Recognition of a GTP-eEF1A C-terminal domain by a nanobody

The surface covered by the binder is a group of β-strands rich in valine, bordered by a short helix bearing a tyrosine and by a loop that presents tryptophan next to arginine. It belongs to the target, a eukaryotic GTP-eEF1A C-terminal domain-containing protein. The binder is a nanobody (VHH), whose binding loops are CDR1, CDR2 and CDR3. All structures here are predicted, and every change in binding is a computational model's assessment of them, not a measurement.

Target sequence: MDFFLWGLKRGYVASNSKDDPAKVAASFTSQVVIMNHLGQIKNGYTPVLDCHTSHIAVKFSEILTKIDWRTGHEIEKEPKFLKNSEAAIINMTPTKPMVVEAYSAYPPLGRFAIRDMRQTVGVGVIKSVVKKDPSGAK

Starting nanobody: QVQLVESGGALVQPGGSLRLSCAASGFTVRLFVARWYRQAPGKEREWVAGMIPLSGTTSYEDSVKGRFTISRDDARNTVYLQMNSLKPEDTAVYYCNVWMVEDYWGQGTQVTVSS

Backbone model:
């Protein structure tokens, strides 16, 4: 149905294709709570995130801040590691193209489970997204 | 869309008990941090109790340890605060909170412990 495709496909002339940019993420910043991990989580940890229909390995590029989940206050900047029952703000880099949104903007694309070795090791929500450069080469 | 509705606040005598309820809608509460805060007249809002997602590990402010218990009924999507051995110092508006990217707050429920 060609007219219907006009309304649904980005890049078509369109009366209705206004929420276009595919927001393929270069990186994104998340708040997470760790709850089932057998050791220390450090920068470079690369579990799978289950987000909506995505099941993509994502690198914890930098653990930015350890947070007291009880109060929401910062405990430590740039912690060396995270353990079970700890919360953090983490900068994440997907290993394959991944469309995500800030939780506040679109909850279904802004929350995720963290999976490792077929176990859920944490949950998280996305605070902000950096879109990928259209050139894709950098 | 996200709503938290507290109930159960009442006037109670010292030494009494109350259970506060926080019914959540628009999200699945067990997937987020659940917390209770309270605010006494003329004081800042203070954290009382909290529970992490899924496993449900709990933590309490020192003055309520052993007297208050936070719990969660996942089938009803509801968080509770069981308050025992109530003291006049526990008089406050009690707020349910869930923590995601932002804090979401209920309207509060008044607990008054008269001496």
């Amino acid at each position: 149905m060609d007219f219907f495709l006009w309304g649904l496909k980005r890049g078509y002339v369109a009366s209705n294709s206004k929420d276009d940019p595919a927001k393929v993420a270069a990186s994104f910043t998340s708040q997470v709570v760790i709850m089932n991990h057998l050791g220390q989580i450090k920068n470079g940890y690369t579990p799978v995130l289950d987000c909506h229909t995505s099941h993509i390995a994502v690198k914890f590029s930098e653990i930015l801040t350890k947070i007291d989940w009880r109060t929401g206050h910062e405990i430590e900047k740039e912690p060396k590691f995270l353990k079970n029952s700890e919360a953090a703000i983490i900068n994440m880099t997907p290993t394959k193209p991944m469309v995500v949104e800030a939780y506040s903007a679109y909850p279904p694309l802004g929350r995720f489970a963290i999976r490792d070795m077929r176990q859920t090791v944490g949950v998280g929500v996305i605070k902000s997204v950096v879109k990928k450069d259209p050139s894709g080469a950098k | 869309q996200v709503q938290l509705v507290e109930s159960g606040g009442a006037l109670v005598q010292p030494g009494g008990s109350l259970r506060l309820s926080c019914a959540a809608s628009g999200f699945t509460v067990r997937l987020f941090v659940a917390r209770w805060y309270r605010q006494a007249p003329g004081k800042e809002r203070e954290w009382v109790a909290g529970m992490i997602p899924l496993s449900g590990t709990t933590s309490y402010e020192d003055s309520v340890k052993g007297r208050f218990t936070i719990s969660r009924d996942d089938a009803r999507n509801t968080v509770y605060l069981q308050m025992n051995s109530l003291k006049p110092e526990d008089t406050a508006v009690y707020y349910c909170n869930v923590w995601m990217v932002e804090d979401y707050w209920g309207q509060g429920t008044q607990v008054t412990v008269s001496s």

Numbering is sequential along each chain and follows no antibody scheme. At the start, binder R35, W47 and S59 meet the target loop containing W69 and R70, and binder V33, I52 and W99 also lie against W69. Binder F32, P53, M100 and V101 cover the strands, while binder L54 rests on target M35. Each trial mutates the incumbent, the best design so far, and is judged against it.

Trial 1. W99L, in CDR3, is predicted to be severely damaging. The tryptophan spans target Q31, I67, W69 and A87, whereas leucine reaches only Q31, to which it adds a backbone hydrogen bond. New hydrogen bonds from the binder to the backbone of target T71 do not compensate. The broad indole ring probably bridges strands and loop in a way that a smaller side chain cannot.

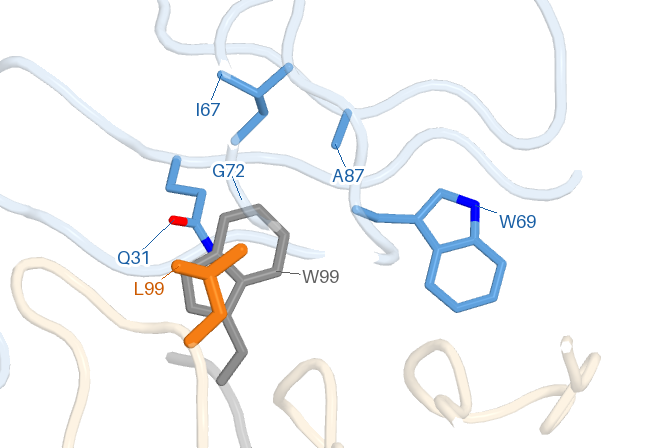
W99L beside target Q31, I67, W69 and A87, with the old side chain gray, the new one orange and target residues blue. Only one of the repeated predictions is pictured each time, with dashes for its possible hydrogen bonds; the text follows the consensus of the predictions, so the two can differ.

Trial 2. L31K, in CDR1, is predicted to be tolerated, with no gain to displace the incumbent. Leucine only grazes target R111 and V123. Lysine brings a positive charge close to R111, but a flexible side chain so lightly engaged may be able to accommodate the repulsion.

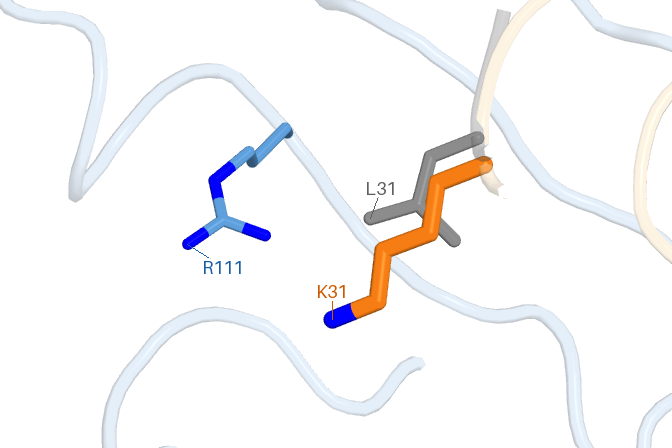
L31K beside target R111.

Trial 3. R35Q, in CDR1, is expected to reduce affinity sharply. The arginine lies against target R70 and hydrogen-bonds to the backbone of W69 and R70. With glutamine, the nanobody cannot be placed reliably on the target. Arginine is long and well suited to donating hydrogen bonds to backbone carbonyls, so it may anchor the binder to this loop.

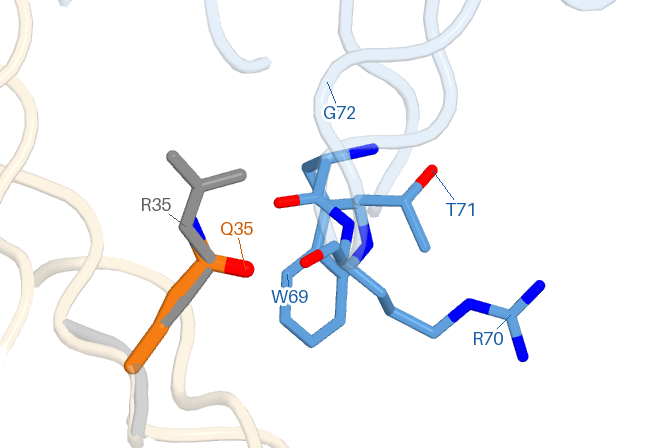
R35Q, with the variant laid onto the earlier design's pose, near target W69, R70, T71 and G72.

Trial 4. F32S with R35N, both in CDR1, is far inferior by the score. The pair removes the phenyl ring that meets target Y103 and V125 along with the arginine that holds the target loop, and no trustworthy pose emerges. Losing the arginine could be enough, given trial 3, so the cost of F32S is unknown.

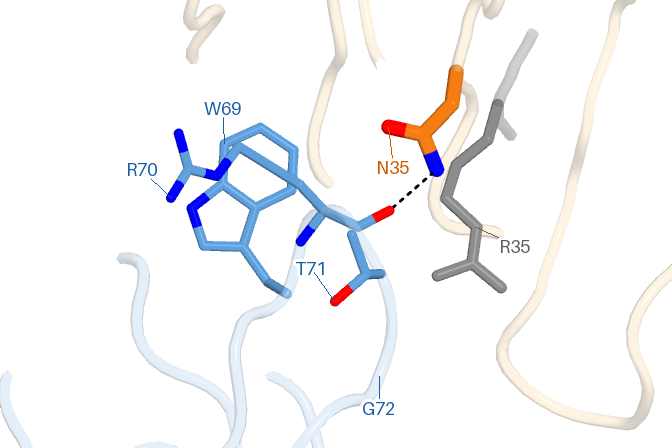
R35N near target W69, R70, T71 and G72.

Trial 5. R35M in CDR1 and L54W in CDR2 are together predicted to be highly damaging. The binding geometry is again uncertain. Methionine has much of arginine's length but cannot donate its hydrogen bonds to the target backbone, which may explain the result. Whether tryptophan could replace leucine against target M35 remains open.

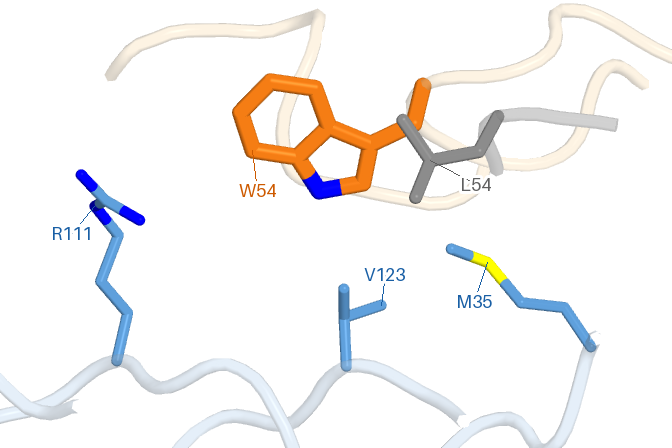
L54W near target M35, R111 and V123.

Trial 6. V33I in CDR1 with S59D in CDR2 is expected to enhance affinity, and this design becomes the incumbent. Isoleucine keeps the contact with target W69 and, being one carbon larger, also reaches the target's V33. Aspartate lies against target W69 and R70, as serine does, and adds a salt bridge to R70. Both fuller packing and charge pairing are plausible gains, and the trial does not separate them.

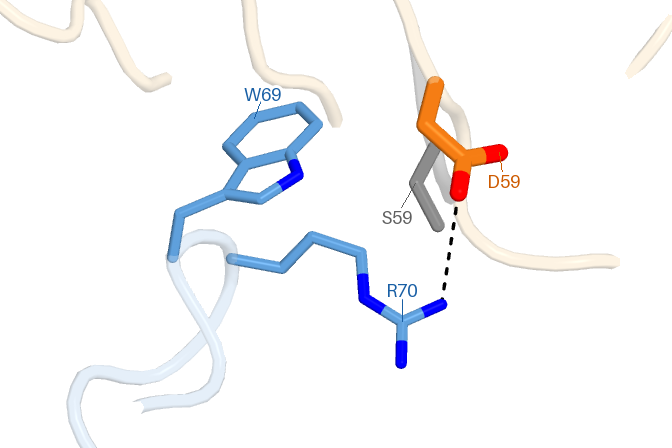
S59D beside target W69 and R70.

Trial 7. L31I in CDR1 with S55L in CDR2 is inferior by the score. The new leucine settles against target M35, which serine only brushes, but the isoleucine gives up the incumbent's contact with target R111. The nanobody also shifts, and binder P53 leaves target V33 and V123. The local gain seems to be outweighed by lost packing on the strands, though neither mutation can be singled out.

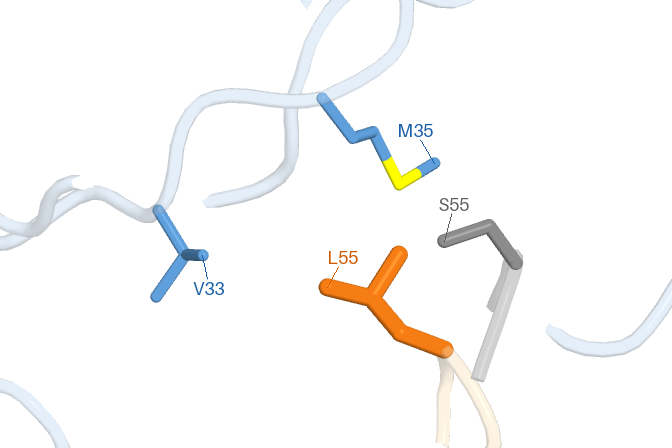
S55L near target V33 and M35.

Trial 8. L31Y, in CDR1, is predicted to be damaging. Leucine rests on target R111 in the incumbent, while tyrosine makes only glancing contact with target D2 and V123. A backbone hydrogen bond to target Q31 also passes from binder V101 to M100. The lost packing may contribute, but these small changes give no firm explanation.

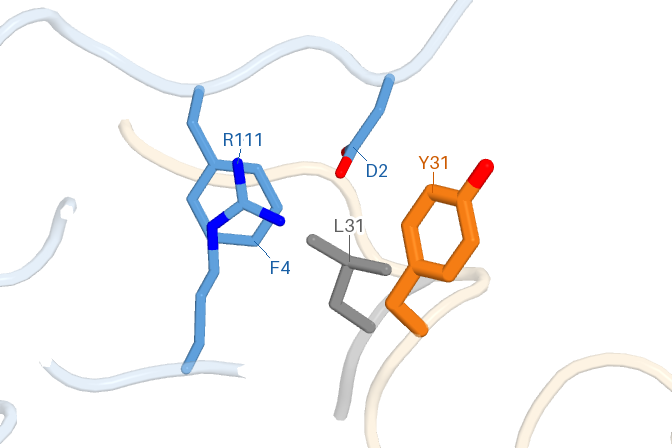
L31Y near target D2, F4 and R111.

Trial 9. M51Y with I52A, both in CDR2, is expected to reduce affinity greatly. Binder residue 51 scarcely meets target W69 in either form. At position 52, alanine keeps target W69 and finds M35 but loses V33, and binder M100 also leaves target V33 and G124. Thinner cover of the strands is one possible cause, and disturbance of CDR2 by the bulky tyrosine is another.

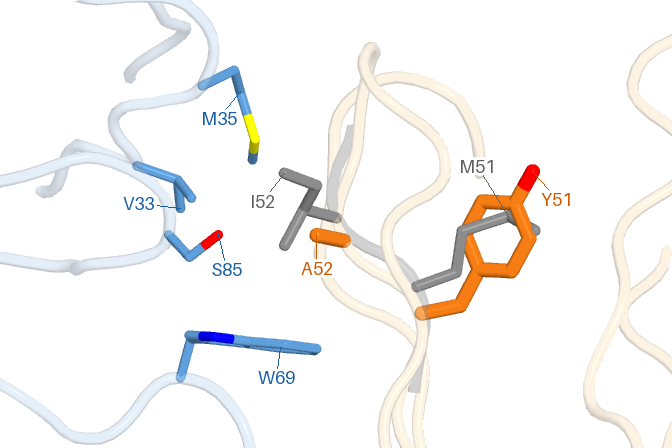
I52A and M51Y near target V33, M35, W69 and S85.

Trial 10. F32V, in CDR1, is inferior by the score. Phenylalanine lies against target Y103, whereas valine holds no lasting contact with the target. Binder M100 picks up Y103 but lets go of target V33 and G124. The aromatic ring appears to supply a reach toward the helix that valine lacks.

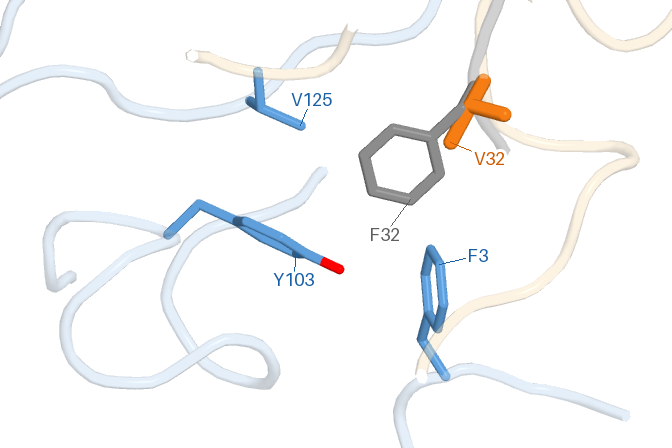
F32V near target F3, Y103 and V125.

Trial 11. D59E in CDR2 with M100L in CDR3 is predicted to be damaging. Glutamate retains the negative charge yet loses the salt bridge to target R70. Methionine spreads over target Q31 to V33 and V123 to V125, while leucine packs only against G124 and V125, with a backbone hydrogen bond to Q31. Either conservative mutation could be responsible, since a salt bridge depends on geometry and a branched side chain conforms less readily than methionine.

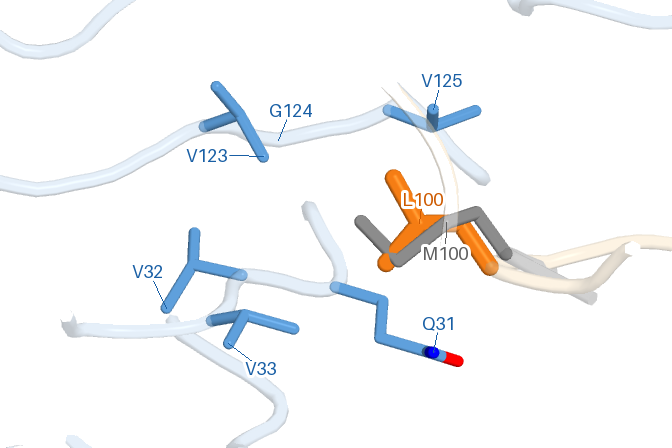
M100L beside target Q31, V32, V33, V123, G124 and V125.

Trial 12. R35I in CDR1 with V101S in CDR3 is far inferior by the score. Isoleucine touches target W69 but cannot make arginine's hydrogen bond to the R70 backbone. Serine stays against target K127, losing valine's contact with V125 and its backbone hydrogen bond to Q31. The outcome matches the earlier replacements of binder R35, although V101S may add to the loss.

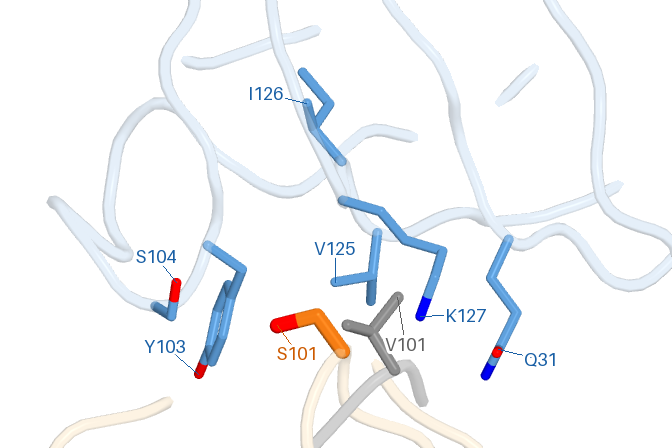
V101S near target Q31, Y103, V125 and K127.

Trial 13. L31Y in CDR1 with D103N in CDR3 is predicted to be advantageous, and both mutations pass into the incumbent. Tyrosine exchanges leucine's packing against target R111 for a faint contact with V123, and binder residue 103 has no steady partner on the target before or after. Because L31Y alone is inferior on the same background in trial 8, D103N makes the difference, at least alongside the tyrosine. The contacts do not explain why.

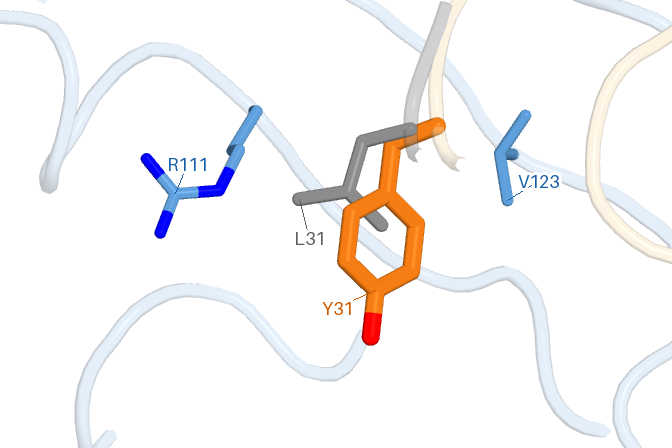
L31Y near target R111 and V123.

Trial 14. W99A, in CDR3, is expected to reduce affinity. The tryptophan now covers target Q31, I67, W69 and G72, and alanine keeps none of these contacts. As with leucine in trial 1, the likely cause is the loss of a large, flat surface between strands and loop.

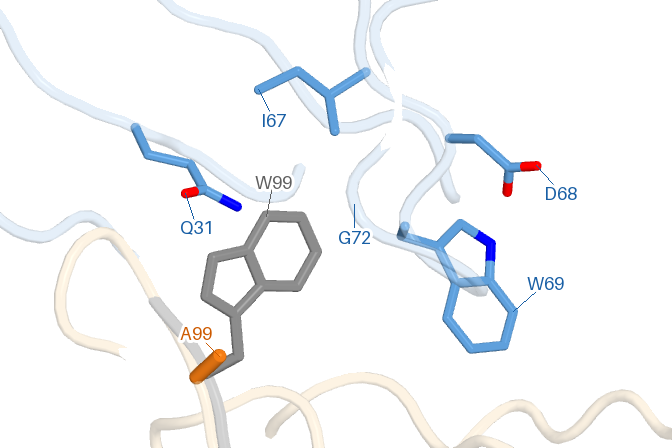
W99A near target Q31, I67, W69 and G72.

Trial 15. I52L with T57N, both in CDR2, is predicted to be tolerated, and the incumbent stands. Leucine preserves the packing against target V33 and W69 and adds S85. Asparagine, like threonine, only skims target W69 and S85. Read with trial 9, this suggests that aliphatic bulk matters more at binder position 52 than the exact branching.

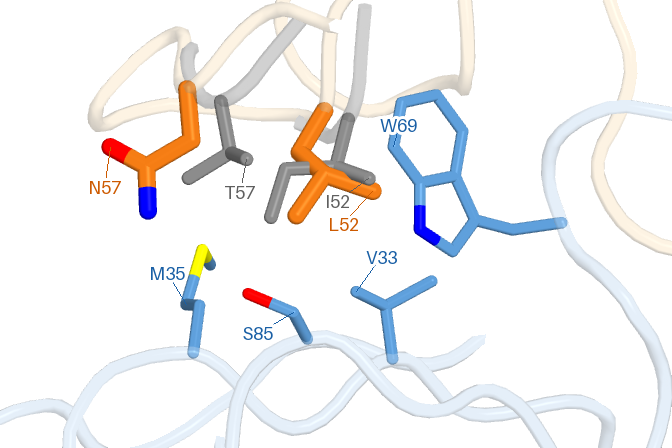
I52L and T57N near target V33, M35, W69 and S85.

Trial 16. P53L, in CDR2, is inferior by the score. Proline sits on target V33 and V123, but leucine, despite its size, finds no stable contact. The compact ring probably fits these valines closely, and it may also hold the CDR2 backbone in a suitable turn.

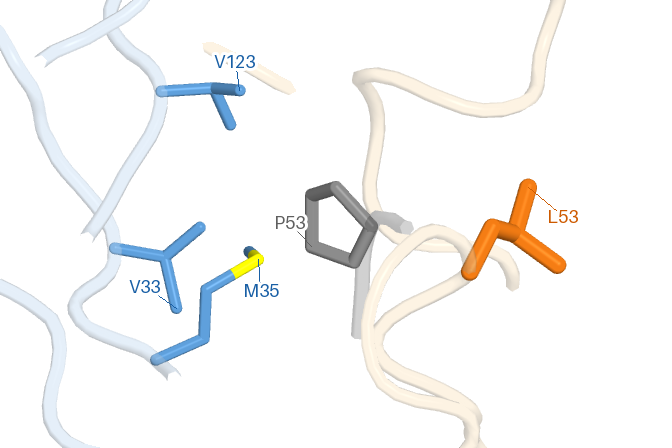
P53L near target V33, M35 and V123.

Trial 17. L54G, in CDR2, is superior by the score and is carried forward. Glycine surrenders leucine's packing against target M35 and V123, keeping only a trace of contact with M35. Elsewhere, binder Y31 settles on target F112 and V123 and binder T57 hydrogen-bonds to target S85, while binder R35 and M100 lose packing against target R70 and V123, respectively. Removing the side chain may give neighbouring residues the room or backbone freedom to seat better.

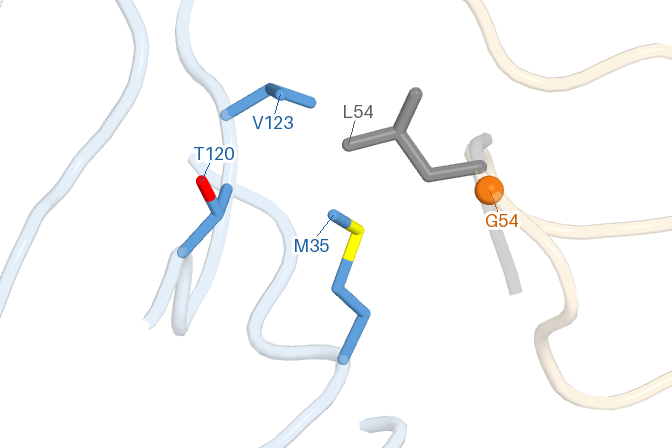
L54G near target M35, T120 and V123.

The design from trial 17 is the best overall. It carries L31Y, V33I, L54G, S59D and D103N, is far superior to the starting nanobody by the score, and has a confidently predicted interface.

Final nanobody: QVQLVESGGALVQPGGSLRLSCAASGFTVRYFIARWYRQAPGKEREWVAGMIPGSGTTDYEDSVKGRFTISRDDARNTVYLQMNSLKPEDTAVYYCNVWMVENYWGQGTQVTVSS

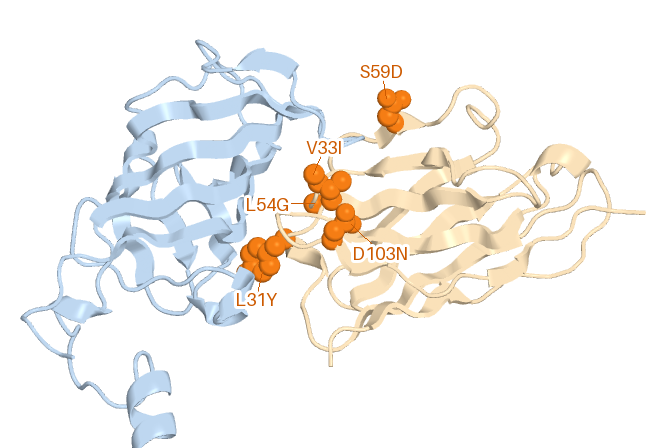
The whole final complex, with the target pale blue, the binder pale orange and the side chains that differ from the start as orange spheres.

The predictions favor a binder that holds the target's W69 and R70 loop with precise polar contacts and covers the adjoining strands with well-fitted hydrophobic groups. At the loop, they favor arginine at binder position 35 to hydrogen-bond to the backbone, and tryptophan at 99 to span target Q31, I67 and W69. Aspartate at binder position 59, paired with target R70, and isoleucine at 33 are supported as a pair.

Over the strands and helix, the preferred binder residues are phenylalanine at 32 against target Y103, proline at 53 against target V33 and V123, and isoleucine or leucine at 52. Binder M100 and V101 also cover the strands, though the evidence for keeping them comes from paired mutations. Glycine is preferred to leucine at binder position 54, and tyrosine at 31 is favored only in company with asparagine at 103.

The predictions argue against replacing binder R35, shrinking the aromatic residues at 32 and 99, or exchanging P53 for leucine. They also give no general reward for added hydrophobic bulk: beside target M35, the favored change takes a side chain away.